Side-chain replacements in a nanobody against a coelacanth pyrin domain protein

The target is pyrin domain-containing protein 1-like from Latimeria chalumnae, possibly a single domain of it: MDKPIKHILYNILSELTGSEPKTFKWMLQDLKVKDGYRNILKGELEEADKCDLTDLLISYYPGGYAAEVMKNVLDVINKKDLAAKLNEEVQRGVNTSSTAT

The starting nanobody is: DVQLQESGGGLVQAGGSLRLSCAASGSIDSLPLLGWWRQAPGKEREFVARILNNTKIKLADSVKGRFTISIDSAENTLALQMNRLKPEDTAVYYCFAFEGLHYWGQGTQVTVSS

Predicted structure:
Amino acid sequence: MDKPIKHILYNILSELTGSEPKTFKWMLQDLKVKDGYRNILKGELEEADKCDLTDLLISYYPGGYAAEVMKNVLDVINKKDLAAKLNEEVQRGVNTSSTAT
Amino acid sequence: DVQLQESGGGLVQAGGSLRLSCAASGSIDSLPLLGWWRQAPGKEREFVARILNNTKIKLADSVKGRFTISIDSAENTLALQMNRLKPEDTAVYYCFAFEGLHYWGQGTQVTVSS
Repeated sequence: MDKPIKHILYNILSELTGSEPKTFKWMLQDLKVKDGYRNILKGELEEADKCDLTDLLISYYPGGYAAEVMKNVLDVINKKDLAAKLNEEVQRGVNTSSTAT
Repeated sequence: DVQLQESGGGLVQAGGSLRLSCAASGSIDSLPLLGWWRQAPGKEREFVARILNNTKIKLADSVKGRFTISIDSAENTLALQMNRLKPEDTAVYYCFAFEGLHYWGQGTQVTVSS
């Protein structure tokens, strides 16, 4: 269970406004992903609310890759302030977490 | 690999009901994403319903209130209960799963006559 990352991703998604959530999903479906991973199907994205999208990202991109994917999409859709915020929140979780055993 | 096999399709009059089942080769409870998609002649395959992480159900707007998706753990099947069927629901229905890869069944024909 990756509670801190799940909440970080959800909170960043919640800062998207207007048409930005739709644009985020559009770019996500066609984003070039690492070998061994799959793109989320367009129909899944179209039906997803922010909670669903968070869970889909984690299901498709486990092991911390979900944050990298989100950052890449945010950069492409010109939300670099949110991409920086995401990176800071992820780094803060890594730097302050000593319970990984 | 996950192998999926649909059953329960057939011909039904408008207003009628059908229940589709999808058998999985492994434990269906372990699959994080399960769903039903459909493809009408000359159209692209479209989303119908899914269960995410065994708890989060989403249905396409066109089937809300008429279709129900569920997991039967005892039978190890994914089910789609289709009520108040319309001619527009006529399609090949595909069982779908994701676990690292996308898995599709062979499809079962549903035909709704007016």

The target site combines an acidic group (Glu44, Glu47, Asp52, Asp55) with Leu41, Leu56 and Tyr60, bordered by Arg38 and Ser59. Numbering is sequential along each chain and follows no antibody scheme. Replacements are always in the binder, and each candidate is built on and compared with the reference, the best design so far. All structures and binding changes are computed, and none is confirmed by measurement.

1. With Leu33Val, Leu52Phe and Phe98Tyr, the predicted grip on the target loosens sharply. In the reference, Leu33 (CDR1) and Phe98 (CDR3) lie against target Tyr60, while Leu52 (CDR2) meets target Asp52, Asp55 and Leu56. The candidate has no reliable pose, so no single replacement can be blamed.

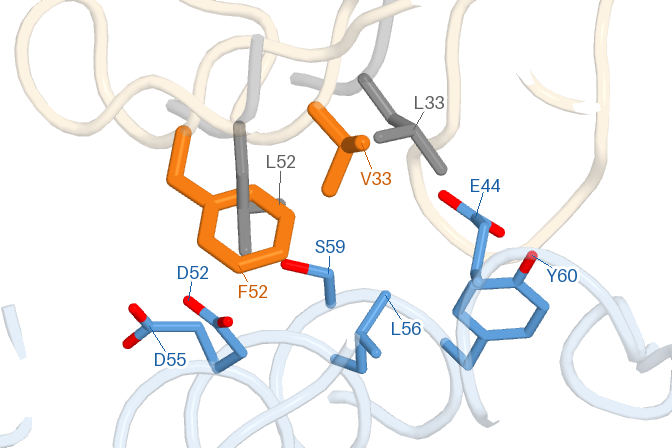
Leu52Phe and Leu33Val near target Glu44, Asp52, Asp55, Leu56 and Tyr60, with old side chains gray, new ones orange and target residues blue. Dashes in these pictures mark polar contacts in a single prediction; the description keeps to bonds found in a majority of the models.

2. For Leu33Tyr, Lys56Asn and Phe98Leu, predicted binding is far down. Neutral asparagine cannot reproduce the salt bridges from CDR2 Lys56 to target Asp52 and Asp55, and two neighbours of target Tyr60 change shape. Either could explain the unresolved pose.

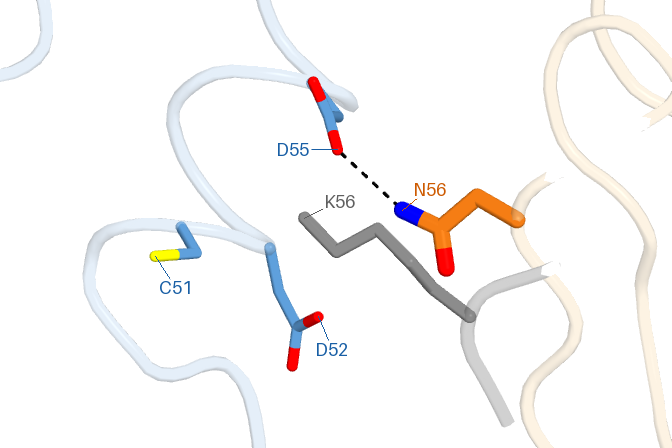
Lys56Asn near target Cys51, Asp52 and Asp55.

3. Of the reference and the Phe98Tyr candidate, the better predicted binder is the reference, by far. Tyrosine retains contact with target Tyr60 and reaches target Arg38. Elsewhere, binder Lys56 loses its links to target Cys51 and Asp52 and approaches the like-charged target Lys6, suggesting an unfavourable shift across the interface.

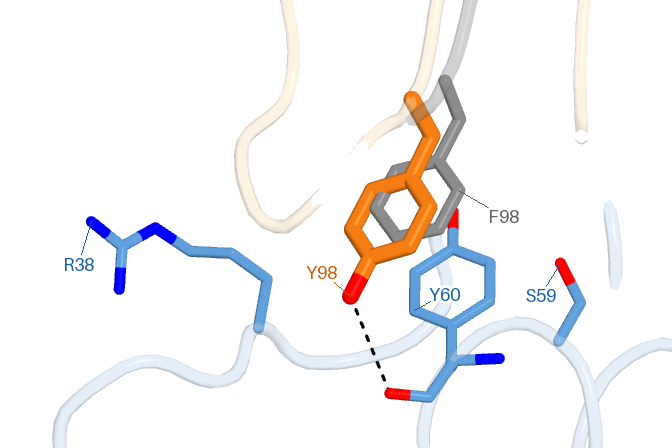
Phe98Tyr near target Arg38, Ser59 and Tyr60.

4. The modelled grip loosens greatly with Leu52Gln, Lys56Arg and Lys58Gly, all in CDR2. Gln52 no longer touches target Asp52, and Arg56 forms a salt bridge only with target Asp55. Glycine gives up the bridges from Lys58 to target Asp49 and Asp52. Reduced charge pairing is a plausible cause.

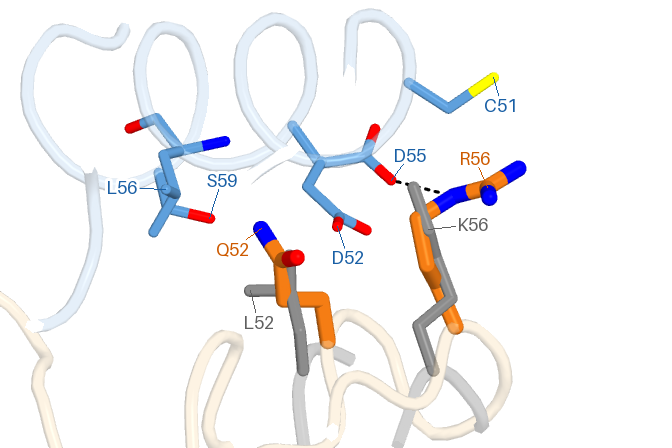
Lys56Arg and Leu52Gln near target Cys51, Asp52, Asp55 and Leu56.

5. The prediction for Leu33Ile, Leu101Glu and His102Phe is much weaker binding. In CDR3, Leu101 only grazes target Arg38, whereas His102 rests on target Leu41 and hydrogen-bonds to target Tyr60. Phenylalanine cannot make that bond, which may matter, although the candidate's placement is uncertain.

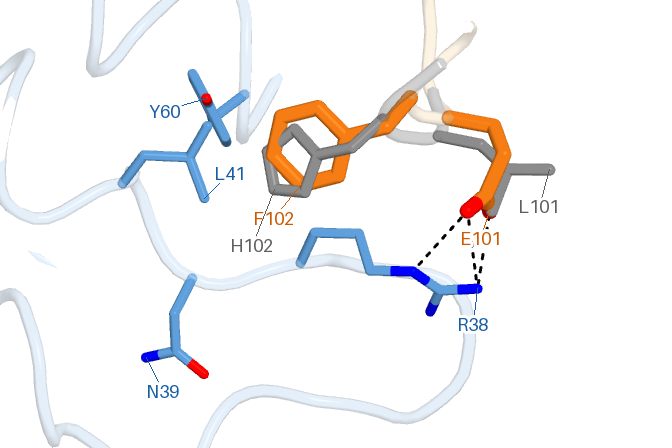
His102Phe and Leu101Glu near target Arg38, Asn39, Leu41 and Tyr60.

6. Between the reference and a candidate with Arg50Ile, Phe98Met and Gly100Arg, the calculation strongly favours the reference. Isoleucine removes the CDR2 charge that pairs with target Glu44 and Asp52, methionine replaces a ring beside target Tyr60, and CDR3 gains a positive charge near target Arg38. No dependable pose emerges to distinguish these effects.

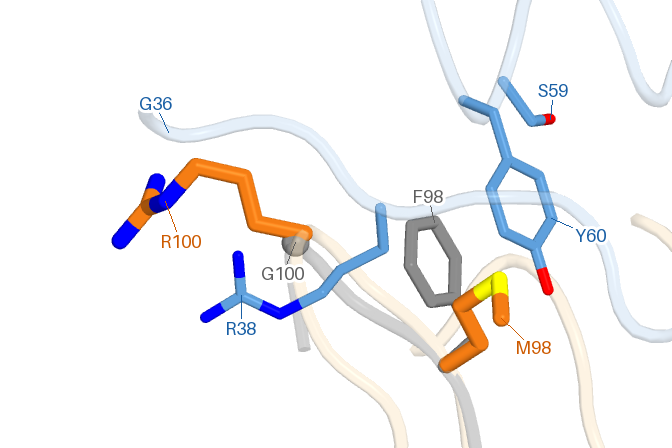
Phe98Met and Gly100Arg, overlaid on the earlier design's pose, near target Gly36, Arg38, Ser59 and Tyr60.

7. His102Leu loosens the predicted grip markedly, leaving no credible pose. Leucine is hydrophobic enough to suit target Leu41 but has neither histidine's ring nor its hydrogen bond to target Tyr60. Because the phenylalanine in candidate 5 also lacks that bond, the polar ring is probably what this position needs.

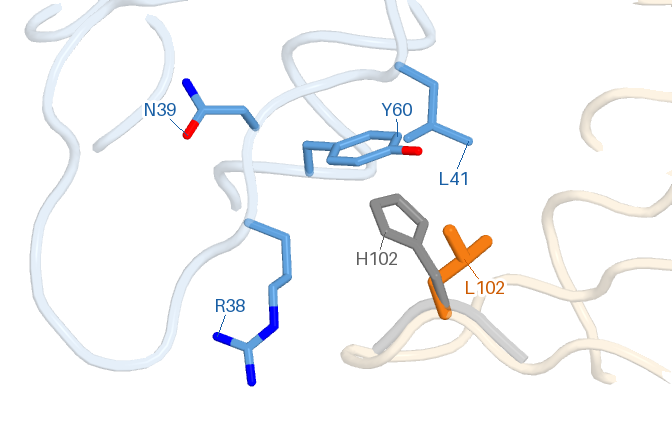
His102Leu, overlaid on the earlier design's pose, near target Arg38, Asn39, Leu41 and Tyr60.

8. For Phe96Leu, Phe98Pro and Leu101Gly, computed binding is far down. CDR3 loses the rings that cover target Leu41 and Tyr60, and proline and glycine may also reshape the loop. The new contacts cannot be established.

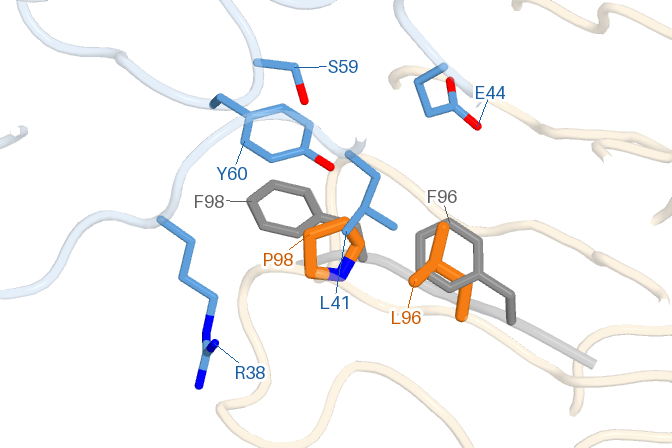
Phe98Pro and Phe96Leu near target Arg38, Leu41, Ser59 and Tyr60.

9. Of the reference and a candidate with Lys56Arg, Leu59Met and Gly100Ser, neither is predicted to bind clearly better. Arg56 preserves the salt bridges to target Asp52 and Asp55 and adds target Asp49, while Met59 and Ser100 remain peripheral. Arginine thus seems tolerable here, so it is unlikely to explain candidate 4 by itself. The reference is retained.

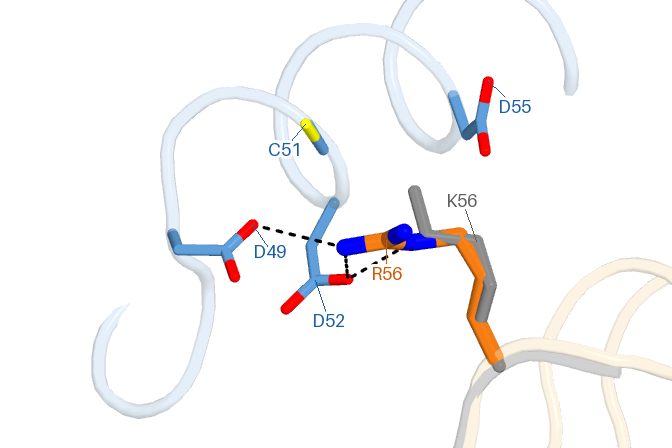
Lys56Arg near target Asp49, Cys51, Asp52 and Asp55.

10. With Arg50Gln, Leu52Tyr and Gly100Ile, the expected grip loosens sharply. Position 50 again loses the charge facing target Glu44 and Asp52, and a bulky ring at 52 may crowd the helix bearing target Asp55 and Leu56. Without a trustworthy pose, both explanations remain tentative.

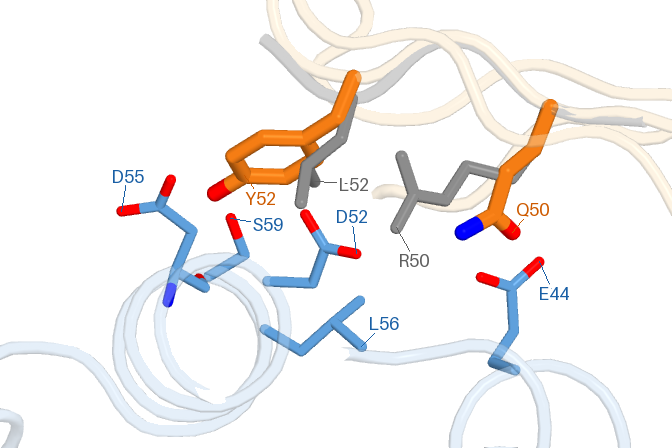
Leu52Tyr and Arg50Gln, overlaid on the earlier design's pose, near target Glu44, Asp52, Asp55 and Leu56.

11. For Leu52Ile, Asn53Leu and Gly100Ala, predicted binding drops steeply. Isoleucine branches nearer the backbone than leucine, and position 53 loses a polar group at the edge of target Asp55 and Ser59. The pose is unresolved, and the earlier contacts do not readily explain so large a loss.

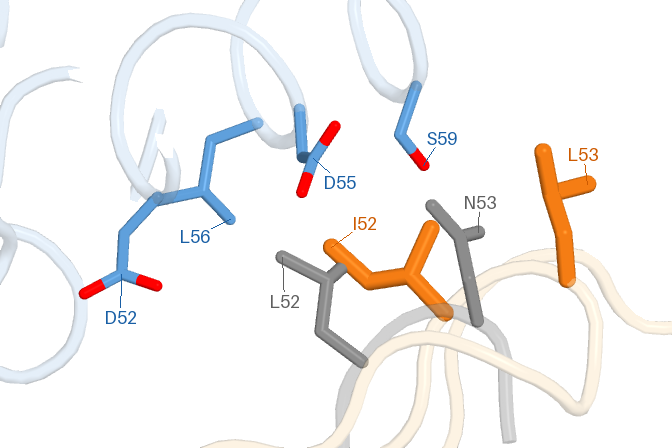
Leu52Ile and Asn53Leu near target Asp52, Asp55, Leu56 and Ser59.

12. Of the reference and the Leu33Ile candidate, the better predicted binder is the candidate, which becomes the reference. Isoleucine stays against target Tyr60 and leaves target Glu44, while binder Lys56 stops packing against target Cys51. Its shape may fit the tyrosine better, but the contacts do not establish why. The loss in candidate 5 therefore probably involves its CDR3 replacements.

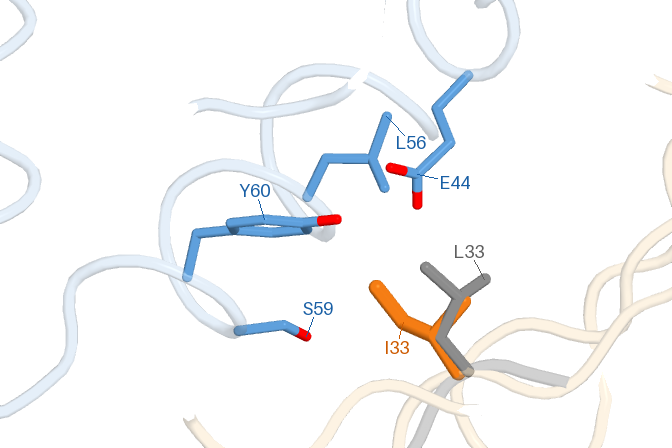
Leu33Ile near target Glu44, Leu56, Ser59 and Tyr60.

13. The modelled grip tightens with Thr55Gly, Phe98Tyr and Leu101Arg, and all three are carried forward. Tyr98 keeps phenylalanine's packing and adds hydrogen bonds to the backbone of target Arg38 and Tyr60. Gly55 in CDR2 makes no lasting contact, and Arg101 sits near the like charge of target Arg38. The new bonds may help, but candidate 3 shows that tyrosine is no general improvement.

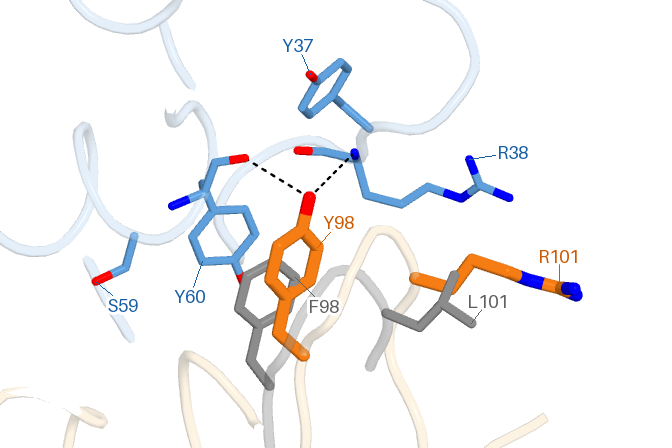
Phe98Tyr and Leu101Arg near target Tyr37, Arg38, Ser59 and Tyr60.

14. For Leu31Phe, Pro32Asn and Glu99Ala, predicted binding is up, and this candidate becomes the reference. In CDR1, Pro32 only brushes target Ser59, whereas Asn32 lies against it and hydrogen-bonds to its backbone. Positions 31 and 99 have no persistent contact before or after, and binder Arg50 loses its bridge to target Asp52. Asn32 is a plausible contributor, although it is not tested alone.

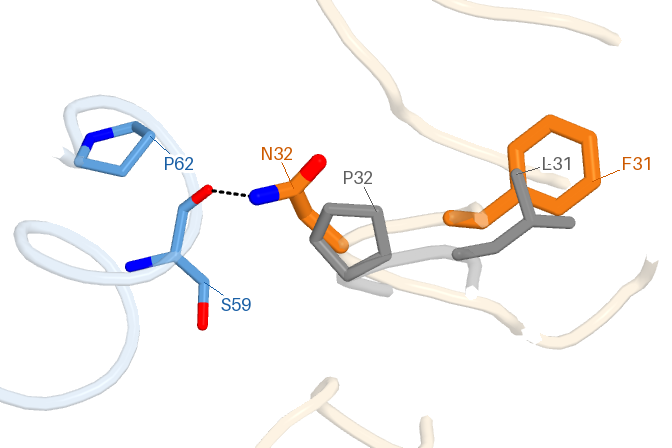
Pro32Asn and Leu31Phe near target Ser59 and Pro62.

15. Between the reference and a candidate with Lys56Ser, Tyr98Phe and Ala99Leu, the prediction is about even, so the reference stays. Ser56 gives up the bridge to target Asp55 but also the repulsion from target Lys6. Phe98 keeps its packing without the hydrogen bonds, and Leu99 stays clear of the target. Binder Arg50 regains its bridge to target Asp52, possibly offsetting the losses.

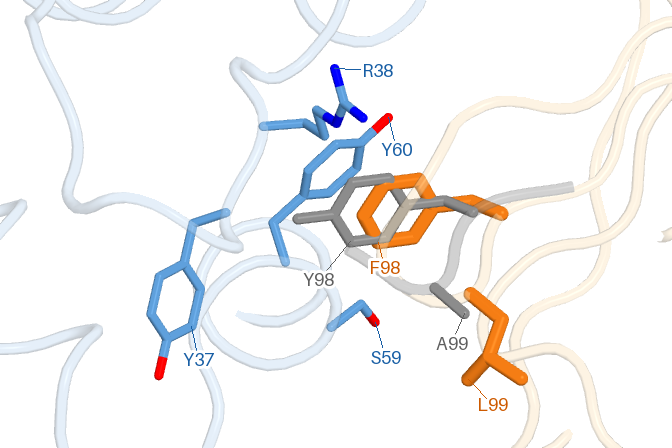
Tyr98Phe and Ala99Leu near target Tyr37, Arg38, Ser59 and Tyr60.

16. Asn32Ile, Arg50Tyr and Tyr98Ser loosen the computed grip greatly. They remove the amide beside target Ser59, the arginine lying on target Leu56, and the ring against target Arg38 and Tyr60. Any of these losses could account for the absence of a reliable pose.

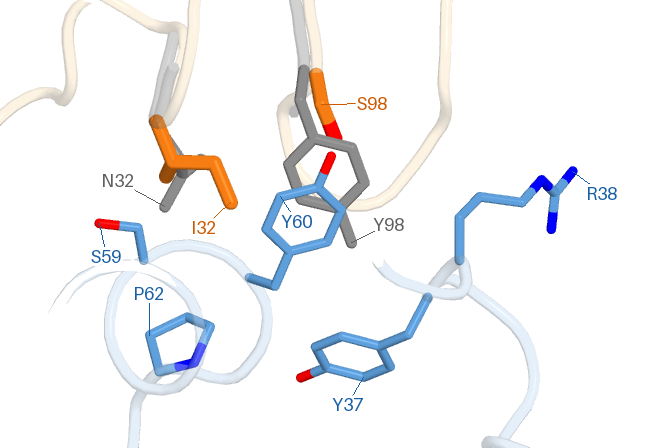
Tyr98Ser and Asn32Ile near target Arg38, Ser59, Tyr60 and Pro62.

17. For Lys58Pro, Phe96Arg and Arg101Gln, predicted binding is far down, with no settled pose. Proline cannot replace the bonds from Lys58 to target Asp52 and the backbone of target Glu47, and Arg96 brings a charge toward hydrophobic target Leu41. These costs presumably outweigh any relief of repulsion between position 101 and target Arg38.

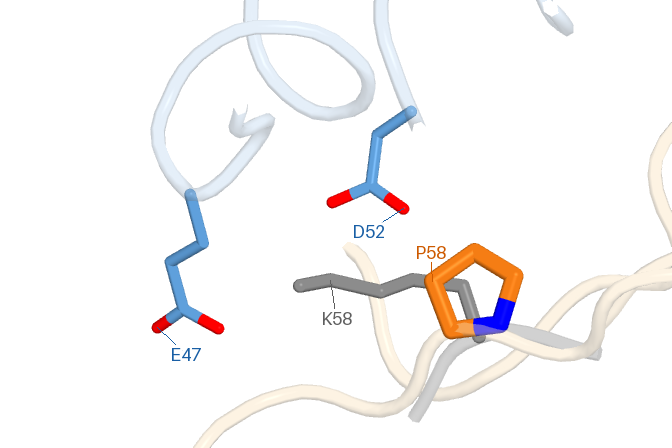
Lys58Pro, overlaid on the earlier design's pose, near target Glu47 and Asp52.

The best design overall is candidate 14, which carries Leu31Phe, Pro32Asn, Leu33Ile, Thr55Gly, Phe98Tyr, Glu99Ala and Leu101Arg. It is predicted to bind far better than the starting nanobody, with a confidently modelled interface: DVQLQESGGGLVQAGGSLRLSCAASGSIDSFNILGWWRQAPGKEREFVARILNNGKIKLADSVKGRFTISIDSAENTLALQMNRLKPEDTAVYYCFAYAGRHYWGQGTQVTVSS

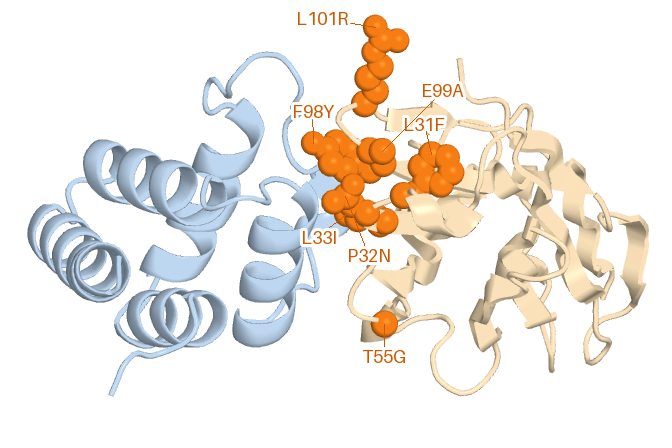
The whole final complex, with the target pale blue, the binder pale orange and side chains that differ from the start as orange spheres.

The predictions favour a binder that covers target Leu41 and Tyr60 with rings and branched side chains. Binder Trp37, Phe96 and Trp104 meet the leucine, Ile33 and an aromatic residue at 98 meet the tyrosine, and His102 spans both while supplying hydrogen bonds. Single replacements support only Ile33 and His102, and the value of tyrosine over phenylalanine at 98 depends on the surrounding sequence.

Toward the target's acidic group, the predictions favour keeping binder Arg50, Leu52 and Lys58, while position 56 appears more tolerant. Asparagines at 32, 53 and 54 suit the polar edge at target Ser59 and Asp55. The changes to avoid are a nonpolar residue at 102 and, on the evidence of combined replacements only, loss of the rings at 96 or 98, loss of charge at 50 or 58, and a bulky ring at 52.